Interviewer: The target is a bacterial YtxH domain-containing protein.

Target sequence: MGNFKRGLVLGGAVGAFLTWLNVTPQGKEMRAKILQHFEPLYNELKASIKQLEGPTQEMWDALVERAVEEYGNKKELAEEVKNNLMKELKKKWLQLAKELKK

Starting binder sequence: DKKEKLKVKLEVLVGFLFRKARERAKENPTEEIFNIFSQLASMLDEVENNPGSEEDLRKRLESLGRIGENFSDDSSVTKMVSLLLQ

Predicted structure:
């Protein structure tokens, strides 16, 4: 078994990026924009997907990609913000699929 | 029961096809793929500016299905078109 002590440097690059987001003005602003837009998009997309019978993960992913691209262009969001919004919204499918089950 | 269901189907299929076109463009950027992007963008502009009747939206969905035939080598495209057009 690889010892956790040998693995202490693993995730350093990821940790550094997340730390950068929290400690620089630019990183904090990016995080705030992601959080600002997530909930309205999620609520709108949830209302849309409920119109379909038997929605699938692939349908959700496509809907998210379309909506984030269109919404992000209208709000002039940076590509990195759009990519993170897209990733976070796609992750919600597991929870959403359970809510849509009868 | 309204145009809302068809509008959601359109948004799903357009988004799905944009993703497939992007994936193919990354591997082999051709004029054919650029034309597909143009067709998809044109479809979106038409729906946004003139959504039309329920029948108009159904015809646009069928037109998207025909654009999807450019990806006939991808069974996921055929399946998605089938699910949305039934």
């Amino acid at each position: 078994m690889g010892n956790f002590k040998r693995g202490l440097v693993l995730g350093g690059a990821v940790g550094a990026f997340l730390t950068w987001l929290n400690v620089t003005p630019q990183g904090k602003e990016m995080r705030a924009k992601i959080l600002q837009h997530f909930e309205p998009l999620y609520n709108e997309l949830k209302a849309s997907i409920k119109q379909l019978e038997g929605p699938t993960q692939e349908m959700w992913d496509a809907l998210v990609e379309r909506a984030v691209e269109e919404y992000g262009n209208k709000k002039e969001l940076a590509e990195e913000v759009k990519n993170n919004l897209m990733k976070e919204l796609k992750k919600k499918w597991l929870q959403l699929a359970k809510e849509l089950k009868k | 029961d309204k145009k809302e269901k068809l509008k959601v189907k359109l948004e799903v299929l357009v988004g799905f096809l944009f993703r497939k076109a992007r994936e193919r463009a990354k591997e082999n950027p051709t004029e054919e793929i650029f034309n597909i992007f143009s067709q998809l963008a044109s479809m979106l502009d038409e729906v946004e500016n003139n959504p039309g009747s329920e029948e108009d939206l159904r015809k646009r969905l069928e037109s998207l299905g025909r654009i999807g035939e450019n990806f006939s080598d991808d069974s996921s495209v055929t399946k998605m078109v089938s699910l949305l057009l039934q």

Every structure and every effect on binding here comes from computation, not experiment.

Does R19H+E48Y in the binder improve predicted binding?

Designer: No, it's roughly neutral, so the starting design remains the incumbent. His19 hydrogen-bonds to target Glu65, where Arg19 made a salt bridge. Tyr48 rests against target Glu70, removing a close pairing of negative charges. A loss and a gain may cancel.

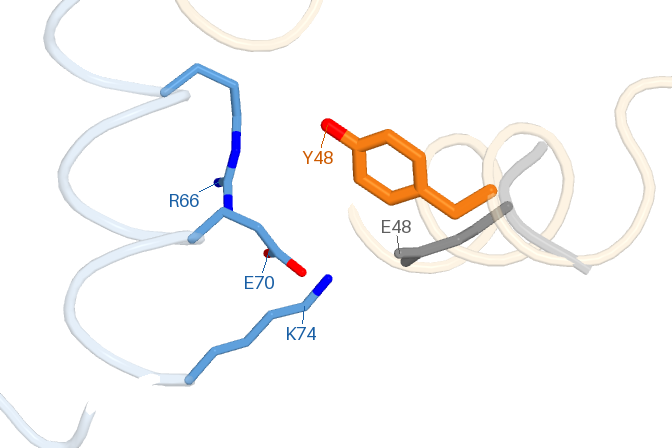
E48Y near target Arg66, Glu70 and Lys74, with the old side chain gray, the new one orange and target residues blue. Each close-up shows one of several predicted models, with close polar atoms joined by dashes; the text follows the consensus of the predictions, so the two can differ.

Interviewer: Can the D1S+L10A variant out-bind the incumbent?

Designer: Yes, it is predicted to, and both mutations carry forward. Ser1, at the binder's tip, just grazes target Gln51, while Asp1 had no lasting contact. Neither residue at position 10 has one either. Binder Glu48 no longer sits close to target Glu70, which may help, but neither mutation can be credited alone.

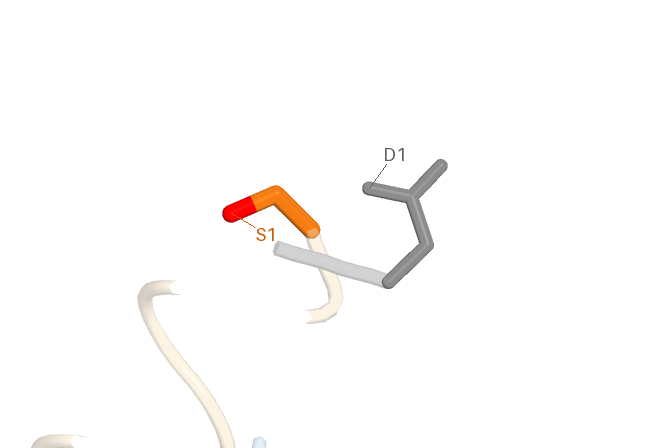
D1S, with no target residue close enough to draw.

Interviewer: Would L44N be considered an affinity-maturing change?

Designer: Yes, predicted affinity rises sharply, and this becomes the incumbent. In the binder's second helix, Leu44 lay against target Arg66 and Glu70, and Asn44 hydrogen-bonds to both. A polar amide probably suits that charged surface better than a hydrocarbon. Target Arg66 also changes partners, leaving binder Phe18 and Arg22 for Val14 and a salt bridge with Glu11.

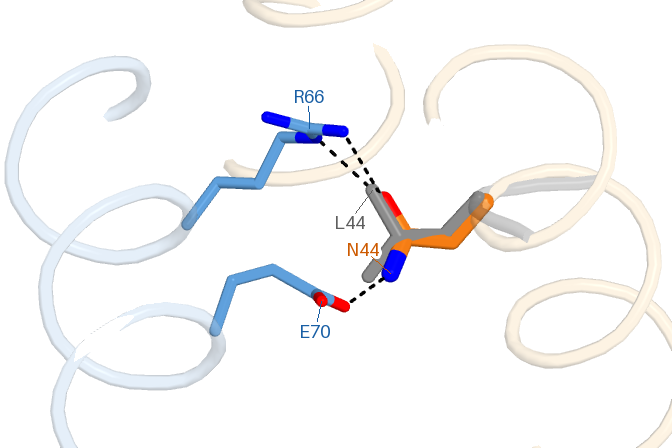
L44N near target Arg66 and Glu70, with the old binder laid onto the new pose.

Interviewer: Is complex formation favoured or disfavoured by K9F?

Designer: Disfavoured, in the prediction. Lys9, in the binder's first helix, only brushed target Leu52. Phenylalanine packs against it, but binder Glu4 loses its contact with target Gln51, so the ring may disturb the neighbouring fit.

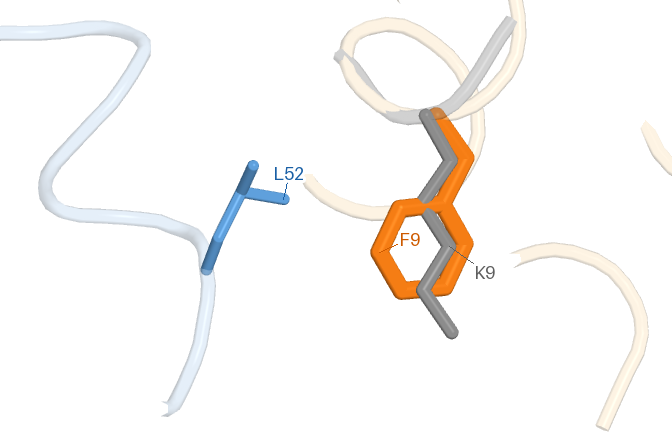
K9F beside target Leu52.

Interviewer: Where does the F37W design land relative to the incumbent?

Designer: On par in computed binding, so it isn't kept. Neither ring at this second-helix position holds a consistent target contact. Binder Arg19 and Arg22 lose interactions with target Glu65, at no evident cost.

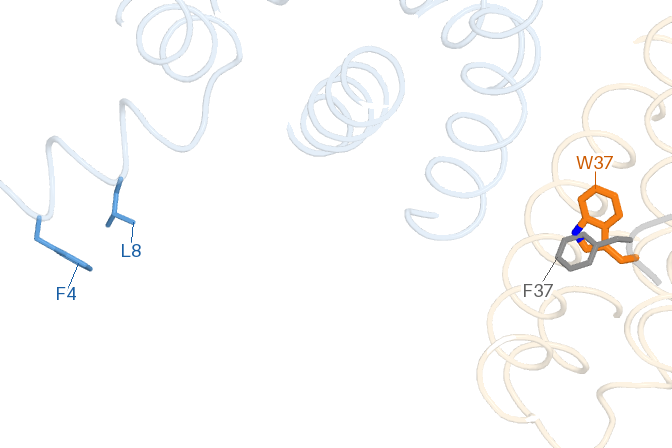
F37W with target Phe4 and Leu8.

Interviewer: Does E11Y+F16R improve binding to the target?

Designer: No, it's predicted to be roughly neutral, and the incumbent stays. In the first helix, Tyr11 still lies against target Arg66 but gives up the salt bridge. Arg16 turns packing against target Glu58 into a salt bridge, while binder Arg19 loses its bridges to target Glu58 and Glu65. These exchanges may balance out.

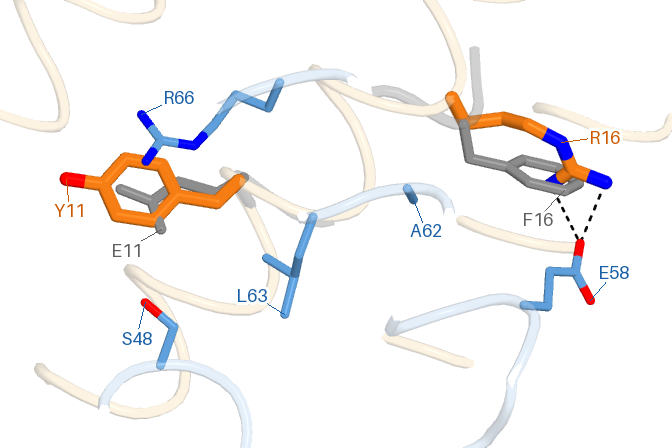
E11Y+F16R with target Ser48, Glu58, Ala62, Leu63 and Arg66.

Interviewer: Can the V12W variant out-bind the incumbent?

Designer: No, its predicted binding falls far short. Binder Val12 nestles against target Met59 and Leu63, and with tryptophan there, the binder cannot be placed reliably. The likely reason is that this hydrophobic patch has no room for so large a ring.

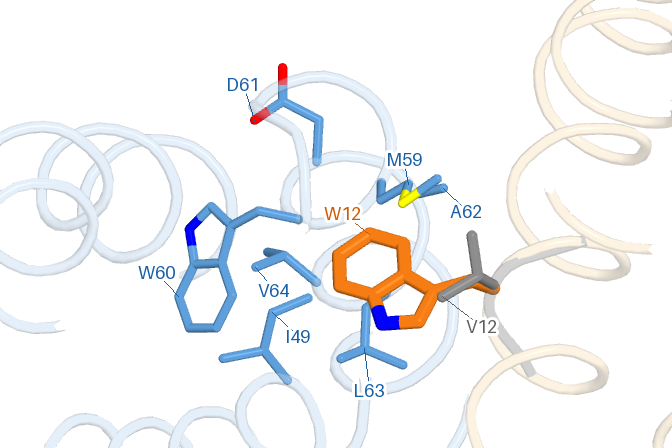
V12W laid onto the earlier design's pose, among target residues including Met59, Trp60 and Leu63.

Interviewer: Would N44D count as affinity maturation?

Designer: No, modelled affinity stays flat, so Asn44 remains. Aspartate replaces the hydrogen bonds with a salt bridge to target Arg66, but puts a negative charge beside target Glu70. Attraction and repulsion plausibly offset each other, whereas the neutral amide can partner both residues.

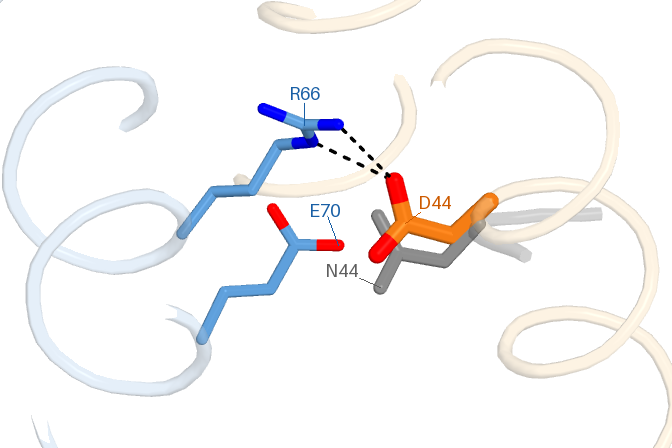
N44D with target Arg66 and Glu70.

Interviewer: Does V14A+F16Y favour or disfavour complex formation?

Designer: It is predicted to disfavour it. Binder Val14 packed against target Arg66, which the shorter alanine hardly reaches. Binder Phe16 packed against target Glu58, which tyrosine only skims. Salt bridges from binder Glu11 and Glu48 to Arg66 also go. Either mutation, or both, could be responsible.

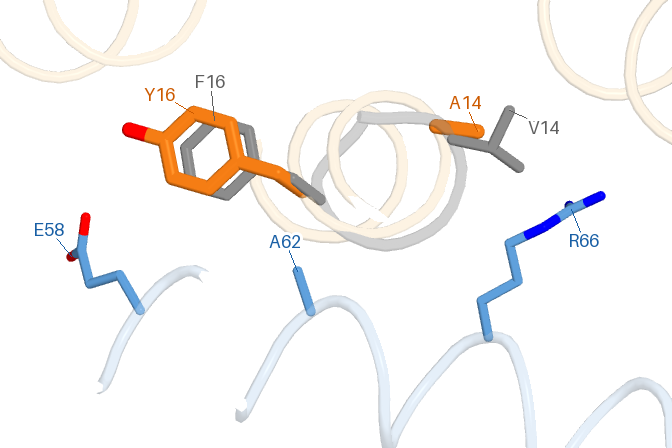
V14A+F16Y with target Glu58, Ala62 and Arg66.

Interviewer: Where does F34K land relative to the incumbent?

Designer: Above it in predicted binding, so it joins D1S, L10A and L44N in the new incumbent. Neither phenylalanine nor lysine at this second-helix position steadily touches the target, and binder Glu48 loses a salt bridge to target Lys74. The contacts don't explain the gain.

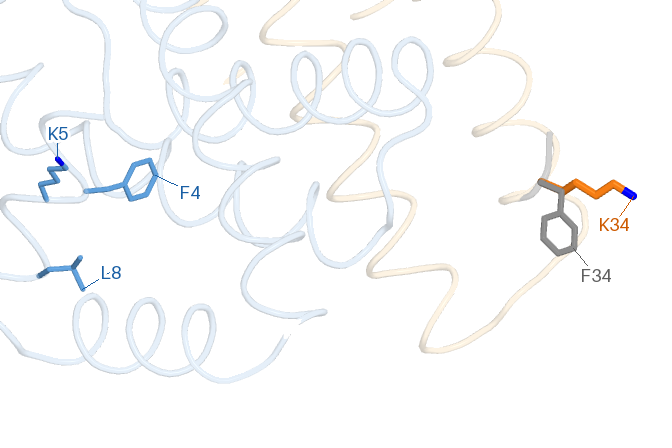
F34K with target Phe4, Lys5 and Leu8.

Interviewer: Does E4T improve binding?

Designer: No, the prediction is about the same, and Glu4 stays. Near the start of the first helix, threonine leans on target Gln51 as glutamate did, suggesting that this contact needs no charge.

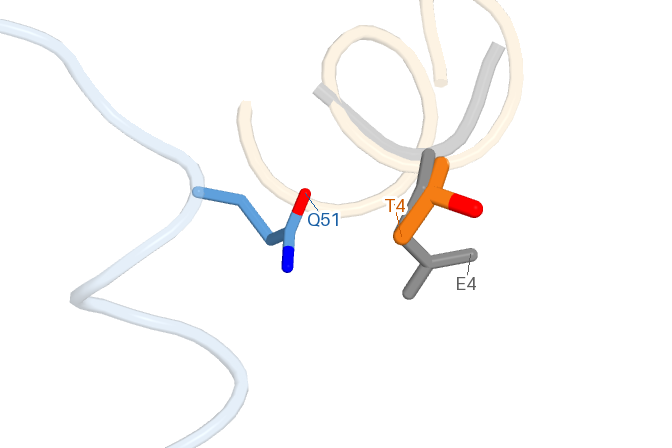
E4T beside target Gln51.

Interviewer: Can the V8L design out-bind the incumbent?

Designer: No, it is expected to bind far more weakly. Binder Val8 fits against target Ser48, Gln51 and Leu52. Leucine reaches target Leu63 but leaves Gln51, and along the same helix binder Glu4 and Val14 lose their packing. The longer side chain seems to unsettle the helix's fit.

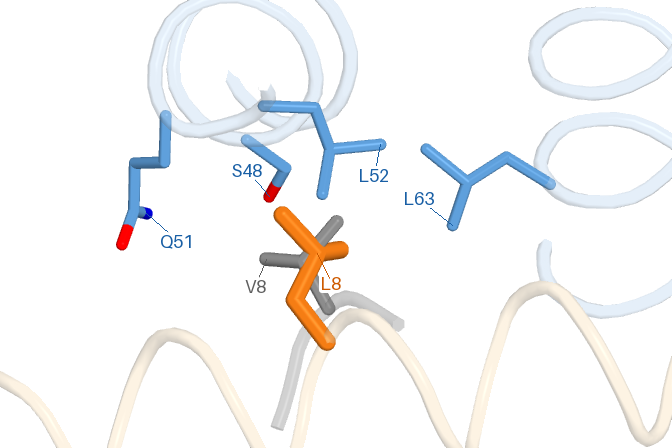
V8L with target Ser48, Gln51, Leu52 and Leu63.

Interviewer: Would E48V be an affinity-maturing change?

Designer: No, computed affinity is flat, and it isn't kept. Valine, on the second helix, packs against target Glu70 and removes the like-charge pairing there. However, binder positions 48 and 11 both lose salt bridges to target Arg66, which may cancel the relief.

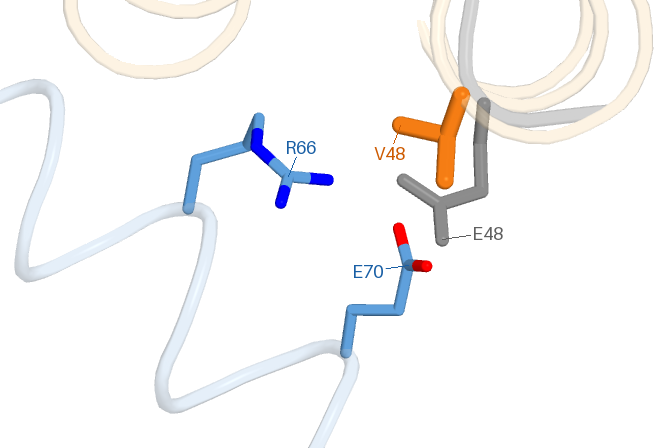
E48V with target Arg66 and Glu70.

Interviewer: Is complex formation favoured or disfavoured by E11K?

Designer: Neither, as modelled, so Glu11 stays. Lysine replaces a salt bridge to target Arg66 with a nearby positive charge, yet still packs against that residue. The bridge apparently adds little overall.

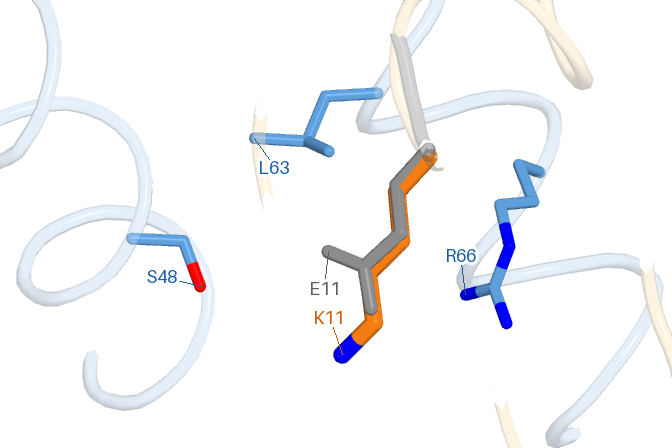
E11K with target Ser48, Leu63 and Arg66.

Interviewer: Where does the M80Y variant land?

Designer: Below the incumbent in predicted binding. Met80, in the binder's fourth helix, lies across target Glu58 and Met59, while tyrosine keeps only Glu58. A flexible, nonpolar chain probably follows this surface better than a rigid ring.

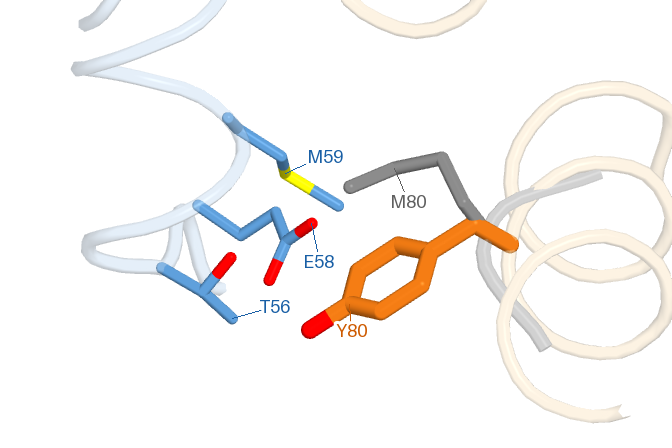
M80Y with target Thr56, Glu58 and Met59.

Interviewer: Does R19L improve binding to the target?

Designer: No, it makes predicted binding worse. Binder Arg19 forms salt bridges with target Glu58 and Glu65, whereas leucine merely rests on Glu65. Binder Leu84 also loses target Met59. This acidic patch seems to prefer a polar partner, consistent with the hydrogen-bonding histidine tolerated in R19H+E48Y.

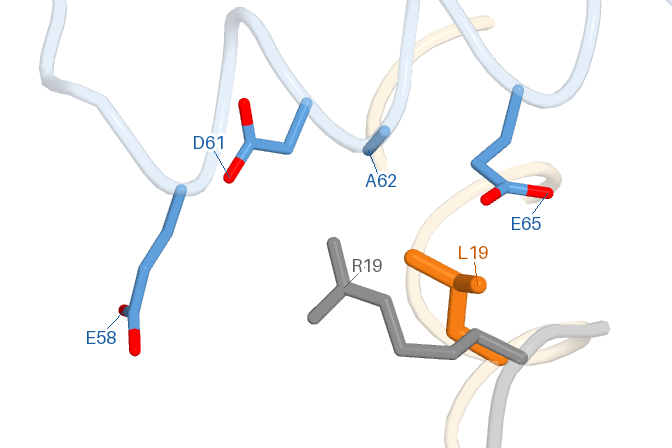
R19L with target Glu58, Asp61, Ala62 and Glu65.

Interviewer: Can G15W out-bind the incumbent?

Designer: No, the prediction is a tie, and Gly15 remains. This first-helix glycine scarcely meets target Ala62, Glu65 and Arg66. Tryptophan covers them and target Glu69, but binder Val14 and Asn44 lose their hold on Arg66, and binder Leu84 leaves target Met59. The new packing appears to be paid for elsewhere.

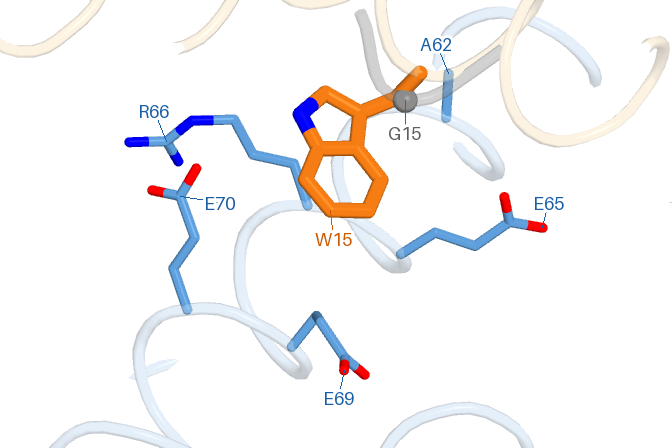
G15W with target Ala62, Glu65, Arg66, Glu69 and Glu70.

Interviewer: Would V8M+N44K mature affinity?

Designer: No, it severely erodes predicted affinity, and no dependable bound arrangement emerges. Methionine may crowd valine's site by target Ser48, Gln51 and Leu52, and lysine may repel target Arg66 where asparagine hydrogen-bonded. Their effects can't be separated.

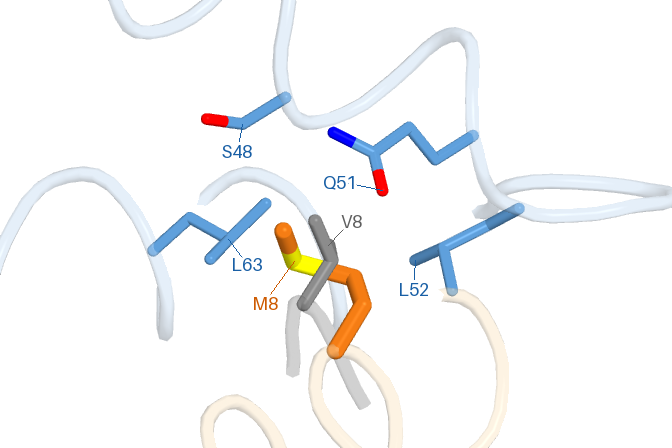
V8M with target Ser48, Gln51, Leu52 and Leu63.

Interviewer: Is complex formation favoured or disfavoured by E11L+G15E?

Designer: Strongly disfavoured, by prediction. Leu11 keeps the packing against target Arg66 without the salt bridge. Glu15 makes its own bridge to Arg66 but sits near the negative target Glu65, and binder Arg19 loses its bridges to target Glu58 and Glu65. Since position 11 tolerated other changes and position 15 tolerated bulk, the new acid is the likelier cause, though no design isolates it.

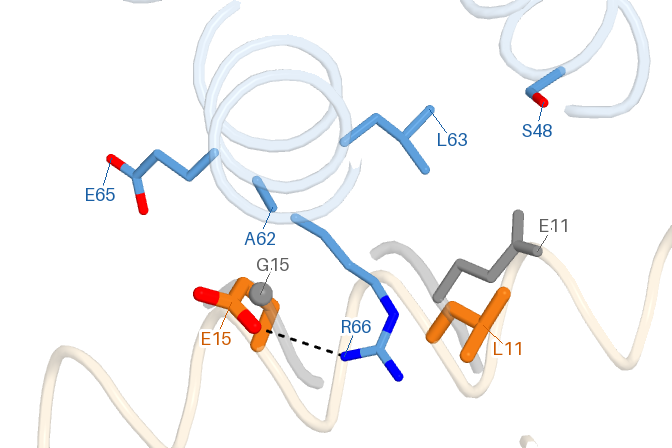
E11L+G15E with target Ser48, Ala62, Leu63, Glu65 and Arg66.

Interviewer: Which design is best overall?

Designer: D1S+L10A+F34K+L44N, which has a confidently modelled interface and is predicted to bind far better than the start.

Its sequence is: SKKEKLKVKAEVLVGFLFRKARERAKENPTEEIKNIFSQLASMNDEVENNPGSEEDLRKRLESLGRIGENFSDDSSVTKMVSLLLQ

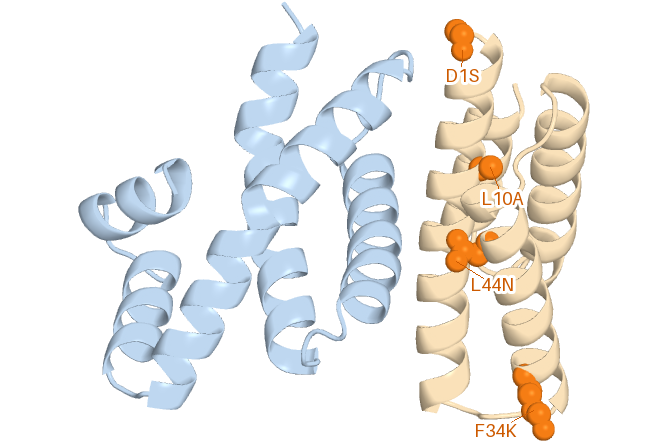
The whole final complex, with the target pale blue, the binder pale orange and side chains that differ from the start as orange spheres.

Interviewer: What does this target want from a binder?

Designer: The predictions favour compact hydrophobic side chains on the first helix: Val8 against target Ser48, Gln51 and Leu52, and Val12 against target Met59 and Leu63. From the fourth helix, Met80, Leu83 and Leu84 also gather around Met59.

At the charged surface, they favour a short polar residue at binder position 44, with asparagine or aspartate facing target Arg66 and Glu70, and a polar partner such as Arg19 for the patch around target Glu58 and Glu65. Binder positions 4, 11 and 48 are more forgiving, and Lys34 helps for reasons the contacts don't reveal.

They argue against enlarging binder positions 8 or 12, leucine at 19 or 44, phenylalanine at 9, tyrosine at 80 and, less certainly, an acid at 15. A new contact has to be weighed against those it displaces.